# A nanobody against a helix-turn-helix protein from Alistipes

A surface that mixes hydrophobic side chains, charged groups and exposed backbone poses a chemical problem: a binder must cover the apolar parts without stranding polar groups that it takes out of water. The target here, a sigma factor-like helix-turn-helix DNA-binding protein from Alistipes, offers such a surface where two helices meet a short loop. All structures and outcomes below are computed, and no experiment supports them.

Target sequence: MVGEEVIRRLYSDIRTLPSEQSRIIRLSIAGFKGAEIARRLGISINTVKTQKYRGYRSLRLKLSKFVFLFGSLLALFADLK

Starting nanobody: QVQLVETGGGLVQAGGSLRLSCAASGNLVSANRMGWYRQAPGKQRELVAAINSSNFAYYADSVQGRFTISRDNAKNAVYLQMNSLTPEDTAVYFCNAVASSRRSSGDEEDYWGQGTQVTVSS

The two are predicted to dock like this:
Amino acid sequence: MVGEEVIRRLYSDIRTLPSEQSRIIRLSIAGFKGAEIARRLGISINTVKTQKYRGYRSLRLKLSKFVFLFGSLLALFADLK
Amino acid sequence: QVQLVETGGGLVQAGGSLRLSCAASGNLVSANRMGWYRQAPGKQRELVAAINSSNFAYYADSVQGRFTISRDNAKNAVYLQMNSLTPEDTAVYFCNAVASSRRSSGDEEDYWGQGTQVTVSS
């Protein structure tokens, strides 16, 4: 299924991120909030925010070949605000 | 009143496998996140694995590739398949669930089980 392939690719791409970014993203998508992530990893909340932003940006770029299949979902996810 | 009940702990030889199960008793509202934590004697409790309601999972680096978390949303149950166990995995394993409280407050509530002992002998 196309949805299953995108999910599988997402996890694969998360593993290619720098280790701190990867860990932050994995915690975030599992439902941990930024302050919780900062506490667990022993880093500042600002570091969590910055690394999360960089990680999501990298993932969006890496998943670009599947954008046409999930364009409306990606637009909602990446909304301008 | 909601209670989380862990099962599946026990004694196993190094290299062996165990499957932990945890189910909510009572009227738990669908959990946003469920997970497993562990605490070895003299150490702080640590996150092992967590999974959200859409099945996105996190694993601690020490268990990645050996442990698999899964959940059954209809039963408010979470499972941990533990393979290739080593003595360093010996700990009390706690089930955790995080659910939204009333929308008026917007807060999340944590629920914890009493824990189940896992002992891995060499």

Residues are numbered sequentially along each chain, not by an antibody scheme. All mutations are in the binder, and each trial is compared with the parent sequence, the best design up to that point.

## Contacts from CDR2 and CDR3

Trial 1 makes Tyr58His in CDR2, where the tyrosine rests against target Arg26 and Leu27. The variant is inferior by the score. It has no reliable placement on the target, perhaps because the smaller, more polar ring covers this patch less well.

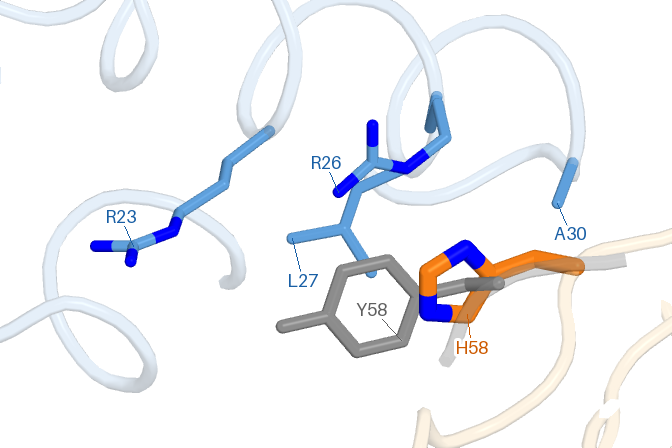
Tyr58His near target Arg23, Arg26, Leu27 and Ala30, with the old side chain gray, the new one orange and target residues blue. Here and below, any dashes link polar atoms that lie close in one sampled model; the text follows the consensus of the predictions, so the two can differ.

Trial 2 combines Ser101Pro and Glu108Asp in CDR3. The serine has no lasting target contact, and the glutamate only grazes target Lys33. The pair is predicted to bind better and enters the parent sequence. Pro101 also lacks a stable contact, but Asp108 forms a salt bridge with target Lys33. The shorter acid may position its charge better, although neither mutation is tested alone.

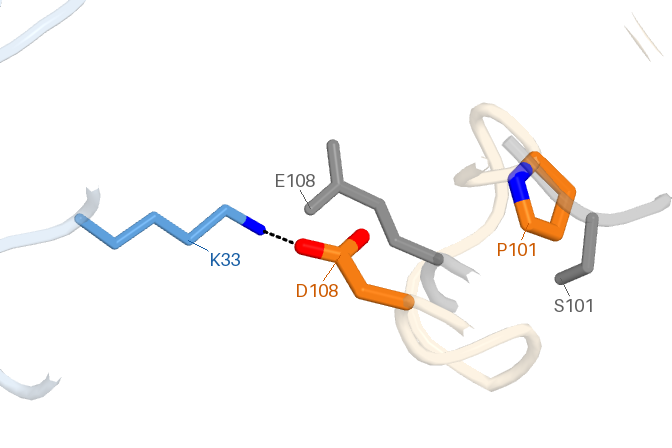
Glu108Asp and Ser101Pro, with target Lys33.

## Around target Leu27 to Ala30

In trial 3, Asn52Phe accompanies Ala57Met. Asn52 hydrogen-bonds to the backbone of target Ile29 and lies against target Ala30, while the backbone of Ala57 bonds to target Tyr11. Predicted binding is far worse. The arrangement of the complex becomes uncertain; both replacements add bulk, and a phenylalanine side chain cannot supply the hydrogen bond.

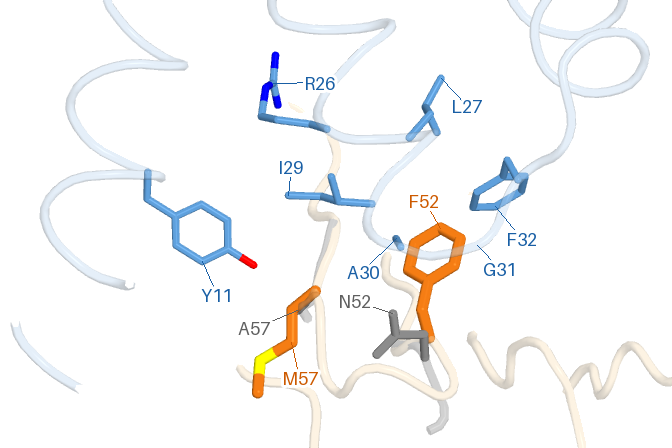
Asn52Phe and Ala57Met laid onto the earlier pose, with target Tyr11, Ile29, Ala30 and Phe32.

Trial 4 pairs Ile51Gln, at a residue that just brushes target Ala30, with Asn52Asp, at the partner of the target Ile29 backbone. By the score this design is far inferior. No dependable pose emerges. Aspartate lacks the amide's hydrogen-bond donor, and glutamine could disturb the nanobody's own packing, so either might be responsible.

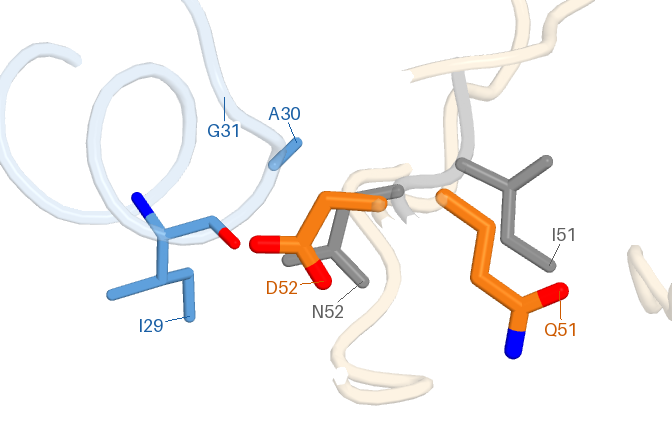
Asn52Asp and Ile51Gln beside target Ile29, Ala30 and Gly31.

Trial 5 changes the same contact with target Ile29 and Ala30 through Asn52Ser alone. The result is superior by the score, and Ser52 is carried forward. Serine keeps both the hydrogen bond and the packing, so the contacts do not explain the gain. A smaller donor may simply fit more easily.

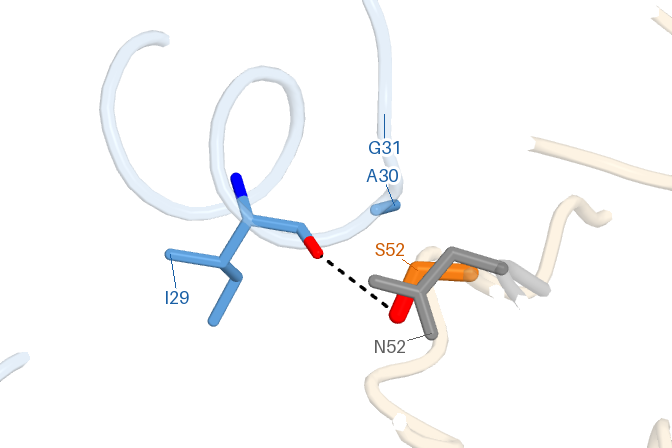
Asn52Ser beside target Ile29, Ala30 and Gly31.

Tyr58Gly and Tyr59Gln make up trial 6. Tyr58 covers target Arg26 and Leu27, whereas Tyr59 now hardly reaches that arginine. The variant is predicted to bind much worse. Its position is unresolved, plausibly because glycine removes a packing surface and loosens the backbone, though Gln59 may contribute.

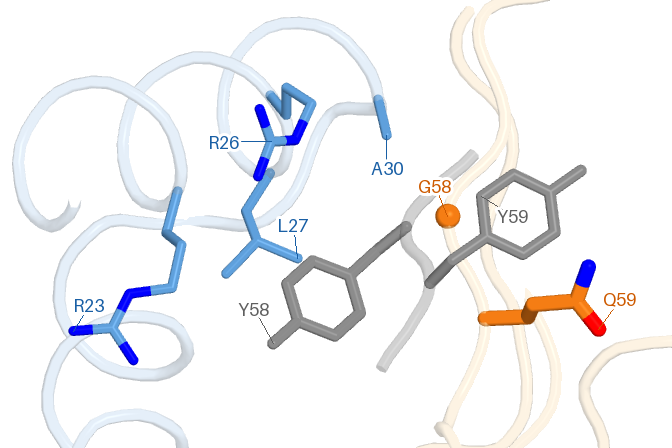
Tyr58Gly and Tyr59Gln near target Arg23, Arg26 and Leu27.

Trial 7 introduces Ser52Asp, at the contact with target Ile29 and Ala30, and Tyr58Leu, at the contact with target Arg26 and Leu27. The combination proves far inferior by the score. The model cannot place it with confidence. A likely hydrogen-bond donor and an aromatic face disappear together, so their costs cannot be separated.

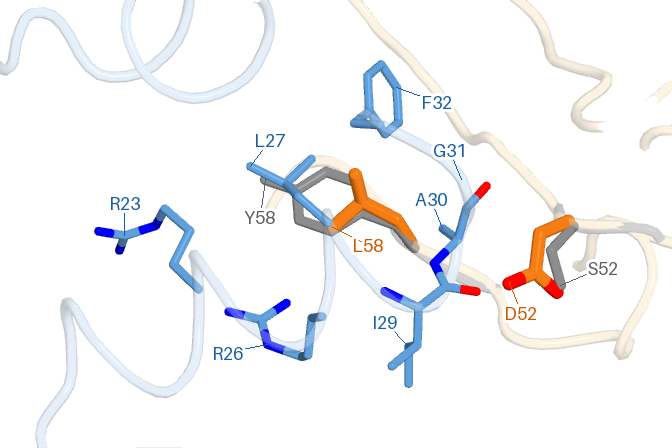
Tyr58Leu and Ser52Asp laid onto the earlier pose, with target Arg26, Leu27, Ile29 and Ala30.

## The target loop and its flanking helices

Trial 8 makes Arg33Leu and Ser52Asn. Arg33, in CDR1, lies along target Ala30, Gly31 and Phe32, hydrogen-bonds to the Gly31 backbone and forms a salt bridge with target Glu36; Ser52 meets target Ile29 and Ala30. Modelled binding is far worse, and no trustworthy pose remains. Earlier designs accommodate Asn52, so suspicion falls mainly on leucine, which can make neither of arginine's polar interactions.

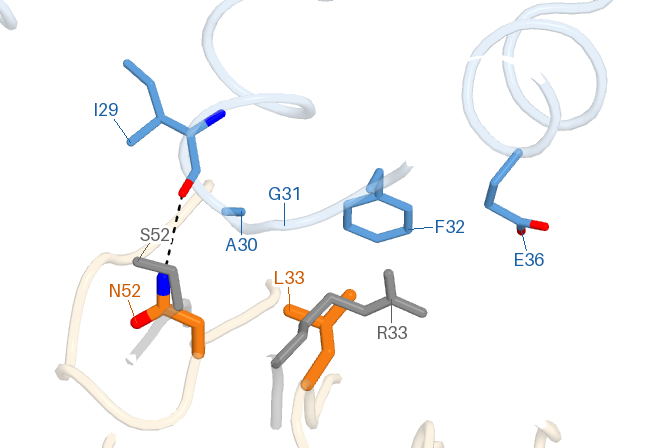
Arg33Leu and Ser52Asn with target Ile29, Ala30, Gly31, Phe32 and Glu36.

Trial 9 replaces the ring over target Arg26 and Leu27 through Tyr58Ile alone. The score rates it far inferior. Its docking is again uncertain. Together with the histidine result, this suggests that neither hydrophobicity nor just any ring suffices, and that tyrosine's broad, flat face matters.

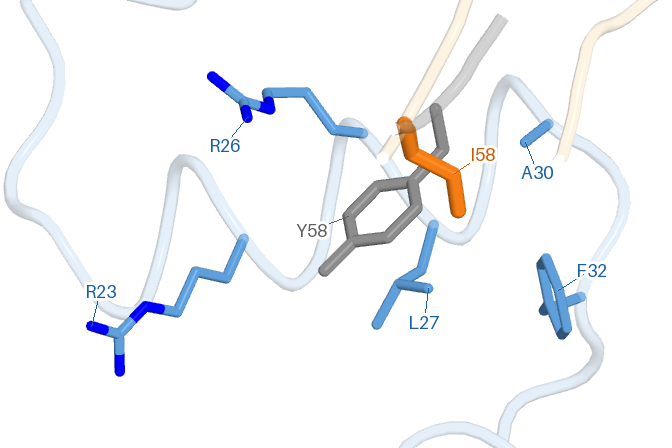
Tyr58Ile near target Arg26, Leu27, Ala30 and Phe32.

In trial 10, Arg33Ser alters the link to target Gly31 and Glu36, and Ser52Lys the link to target Ile29 and Ala30. This design is expected to bind much worse. The binder shifts: Ser33 touches target Phe32 and hydrogen-bonds to target Glu36 and Arg40, while Lys52 lies on target Gly31 and Phe32. Binder Phe56 loses target Ile7 and Ile29, and binder Leu47 loses target Phe32. New contacts, including one from binder Asn96 to target Arg40, apparently do not repay the lost packing and salt bridge.

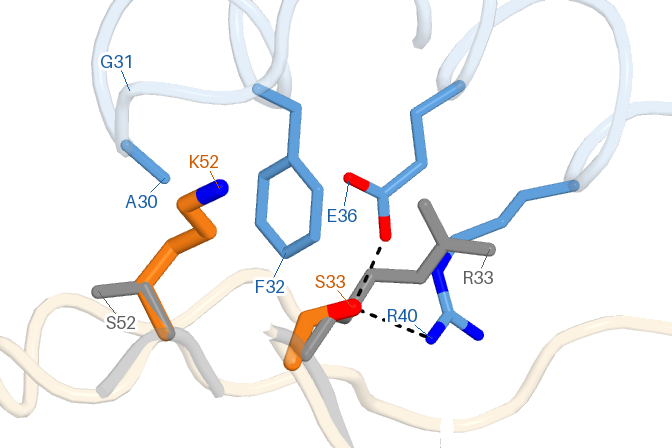
Arg33Ser and Ser52Lys, with the old binder laid onto the new pose, near target Gly31, Phe32, Glu36 and Arg40.

Trial 11 joins Ala50Ile, whose original methyl group touches target Phe32, to Tyr58Lys, at the ring covering target Arg26 and Leu27. The pair is far inferior by the score. No binding mode is well defined. Isoleucine may crowd the phenylalanine, and lysine brings positive charge toward an already basic helix.

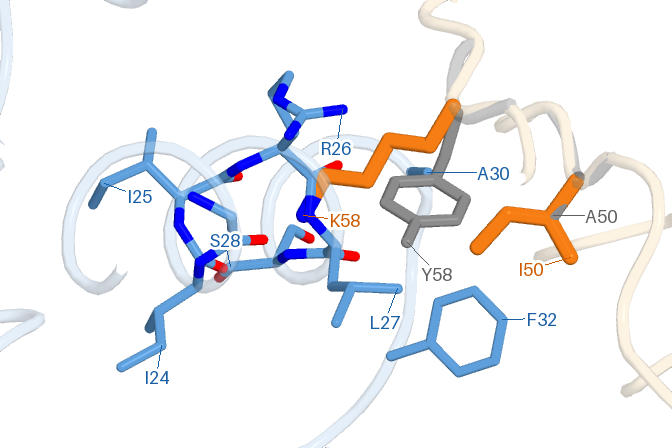
Tyr58Lys and Ala50Ile laid onto the earlier pose, with target Arg23, Arg26, Leu27 and Phe32.

Trial 12 enlarges the alanines that meet target Phe32 and Tyr11, through Ala50Phe and Ala57Met respectively. A large drop in predicted binding follows. The complex has no convincing geometry, which is consistent with crowding at either position or both.

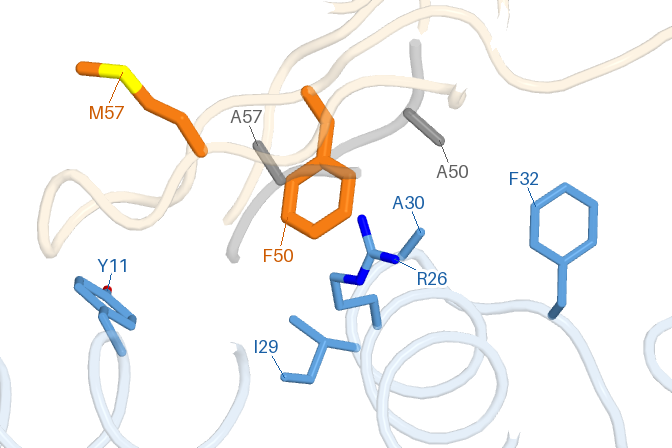
Ala50Phe and Ala57Met near target Tyr11, Ile29 and Phe32.

Trial 13 isolates Arg33Ser, changing the side chain that spans the target loop and pairs with target Glu36. It is inferior by the score. Ser33 again touches target Phe32 and bonds to target Glu36 and Arg40 in a shifted pose, and binder Ser52 loses its hold on target Ile29 and Ala30. Arginine's reach and charge therefore seem to keep the binder in register. The larger loss in trial 10 suggests a further cost from Lys52.

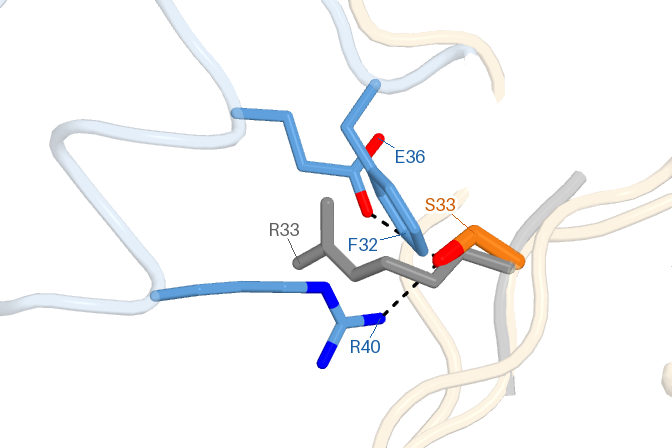
Arg33Ser, with the old binder laid onto the new pose, near target Phe32, Glu36 and Arg40.

Trial 14 applies Arg33Asn at the salt bridge to target Glu36 and Ala50Arg at the contact with target Phe32. The prediction is for far worse binding. The binder has no secure placement. Asparagine is short and neutral, and an arginine at position 50 probably cannot stand in for the one removed.

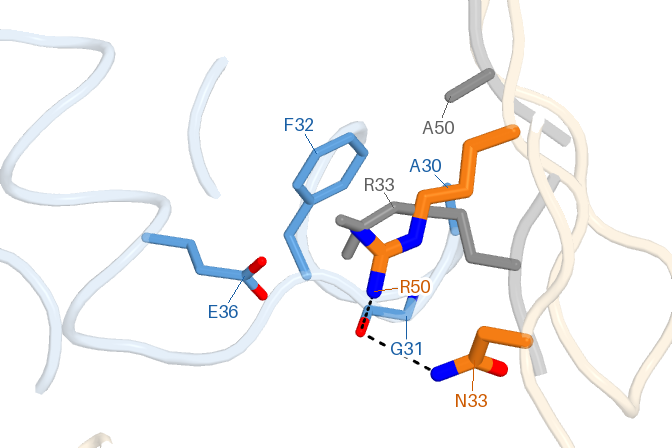
Arg33Asn and Ala50Arg with target Gly31, Phe32 and Glu36.

## The edges of the interface

Trial 15 makes Asn55Gln and Phe56Val. Asn55 only skims target Tyr11, while Phe56 sits among target Ile7, Leu10, Tyr11 and Ile29. By the score, the variant is markedly inferior. Gln55 makes no persistent contact, Val56 reaches only target Ile29, and binder Ser52 loses its hydrogen bond. Valine is probably too small for this hydrophobic patch, although its effect is not isolated.

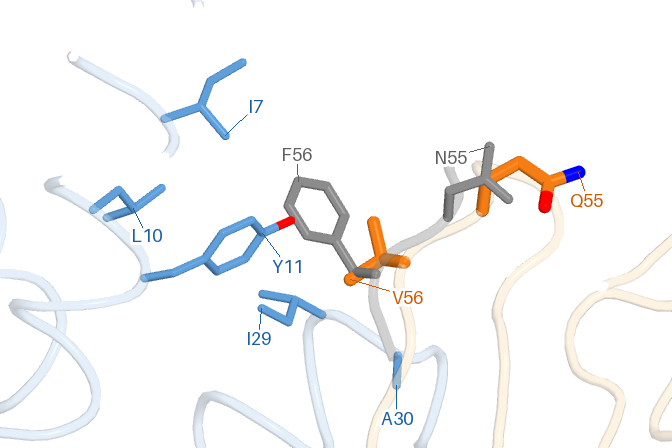
Phe56Val and Asn55Gln with target Ile7, Leu10, Tyr11 and Ile29.

Trial 16 combines Asn32Arg in CDR1 with Pro101Ser, which restores the starting residue. Neither old side chain contacts the target consistently. The design is predicted to bind better and becomes the parent sequence. Ser101 stays unengaged, but Arg32 hydrogen-bonds to the backbone of target Gly31, forms a salt bridge with target Glu36 and lies against target Lys33. These gains plausibly outweigh repulsion from that lysine, though a contribution from Ser101 cannot be excluded.

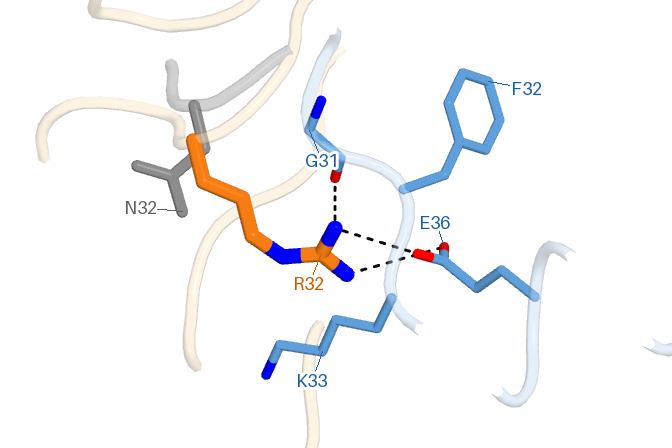
Asn32Arg with target Gly31, Phe32, Lys33 and Glu36.

In trial 17, Ala31Pro and Ser105Pro replace residues with no lasting target contact. The score is essentially unchanged, and the parent sequence is retained. Neither proline engages the target, which may explain the indifference, although binder Asp108 now approaches the like charge of target Glu36.

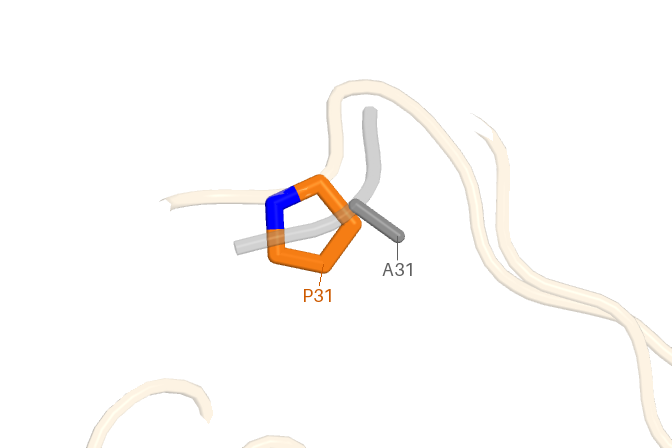
Ala31Pro, with no target residue close enough to be drawn.

Trial 18, Phe56Tyr, adds a hydroxyl to the ring that now rests on target Ile7 and Ile29. Predicted binding is worse. Tyr56 touches target Tyr11, Arg26, Ile29 and Ala30 but leaves Ile7, and the hydrogen bonds from binder Ser52 and Ala57 disappear. The hydroxyl may displace the ring and pull CDR2 out of alignment.

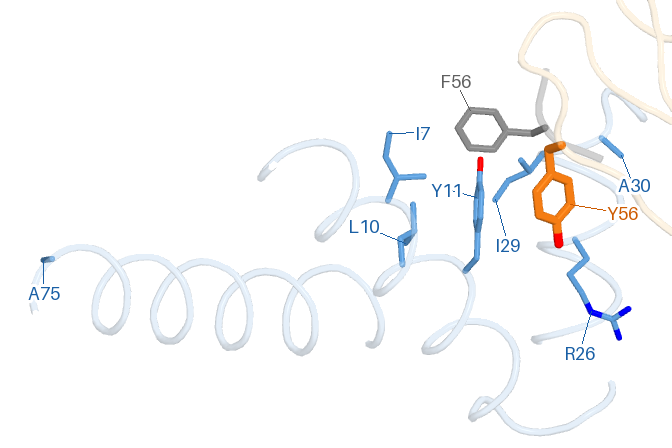
Phe56Tyr with target Ile7, Tyr11, Arg26, Ile29 and Ala30.

Trial 19 makes Arg32Gly and Asp108Trp, at the salt bridges to target Glu36 and Lys33 respectively. The variant is inferior by the score. Neither replacement holds a steady contact, suggesting that the charge pairs help, though their separate shares are unknown.

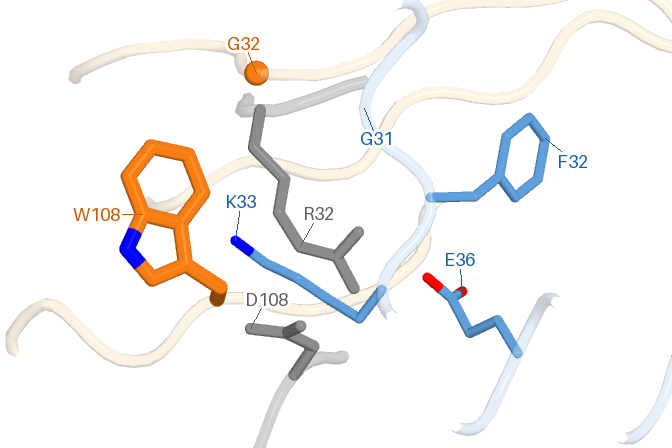
Arg32Gly and Asp108Trp with target Gly31, Phe32, Lys33 and Glu36.

## The interface as a whole

The best design comes from trial 16 and differs from the start by Asn32Arg, Asn52Ser and Glu108Asp. It is predicted to bind far better than the starting nanobody, with moderate confidence in the modelled interface.

Final nanobody: QVQLVETGGGLVQAGGSLRLSCAASGNLVSARRMGWYRQAPGKQRELVAAISSSNFAYYADSVQGRFTISRDNAKNAVYLQMNSLTPEDTAVYFCNAVASSRRSSGDDEDYWGQGTQVTVSS

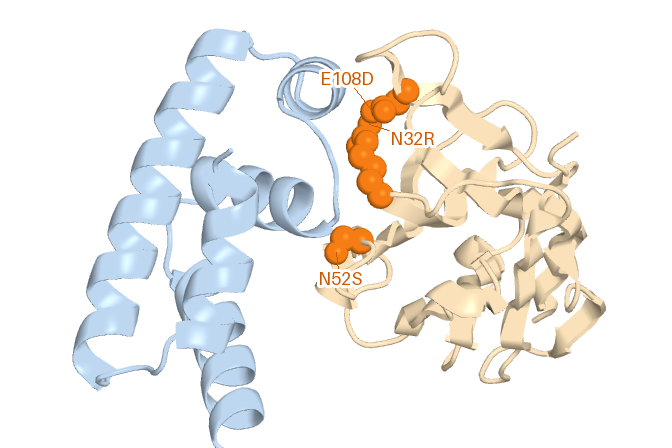
The final complex, with the target pale blue, the binder pale orange and side chains that differ from the start as orange spheres.

The predictions favor a binder with Tyr58 over target Arg26 and Leu27, Phe56 against target Ile7 and Ile29, and a small hydrogen-bonding serine at position 52 beside the target backbone. Around this core they favor complementary charges: arginines at binder positions 32 and 33 for target Gly31 and Glu36, and Asp108 for target Lys33. Unvaried framework residues also take part, with Leu47 on target Phe32 and Arg40, and Asp61 paired with target Arg23.

The predictions disfavor replacing Tyr58 or Arg33, and adding a hydroxyl to Phe56. On the weaker evidence of paired mutations, they also argue against shrinking Phe56, enlarging Ala50 or Ala57, and placing bulk or charge at position 52.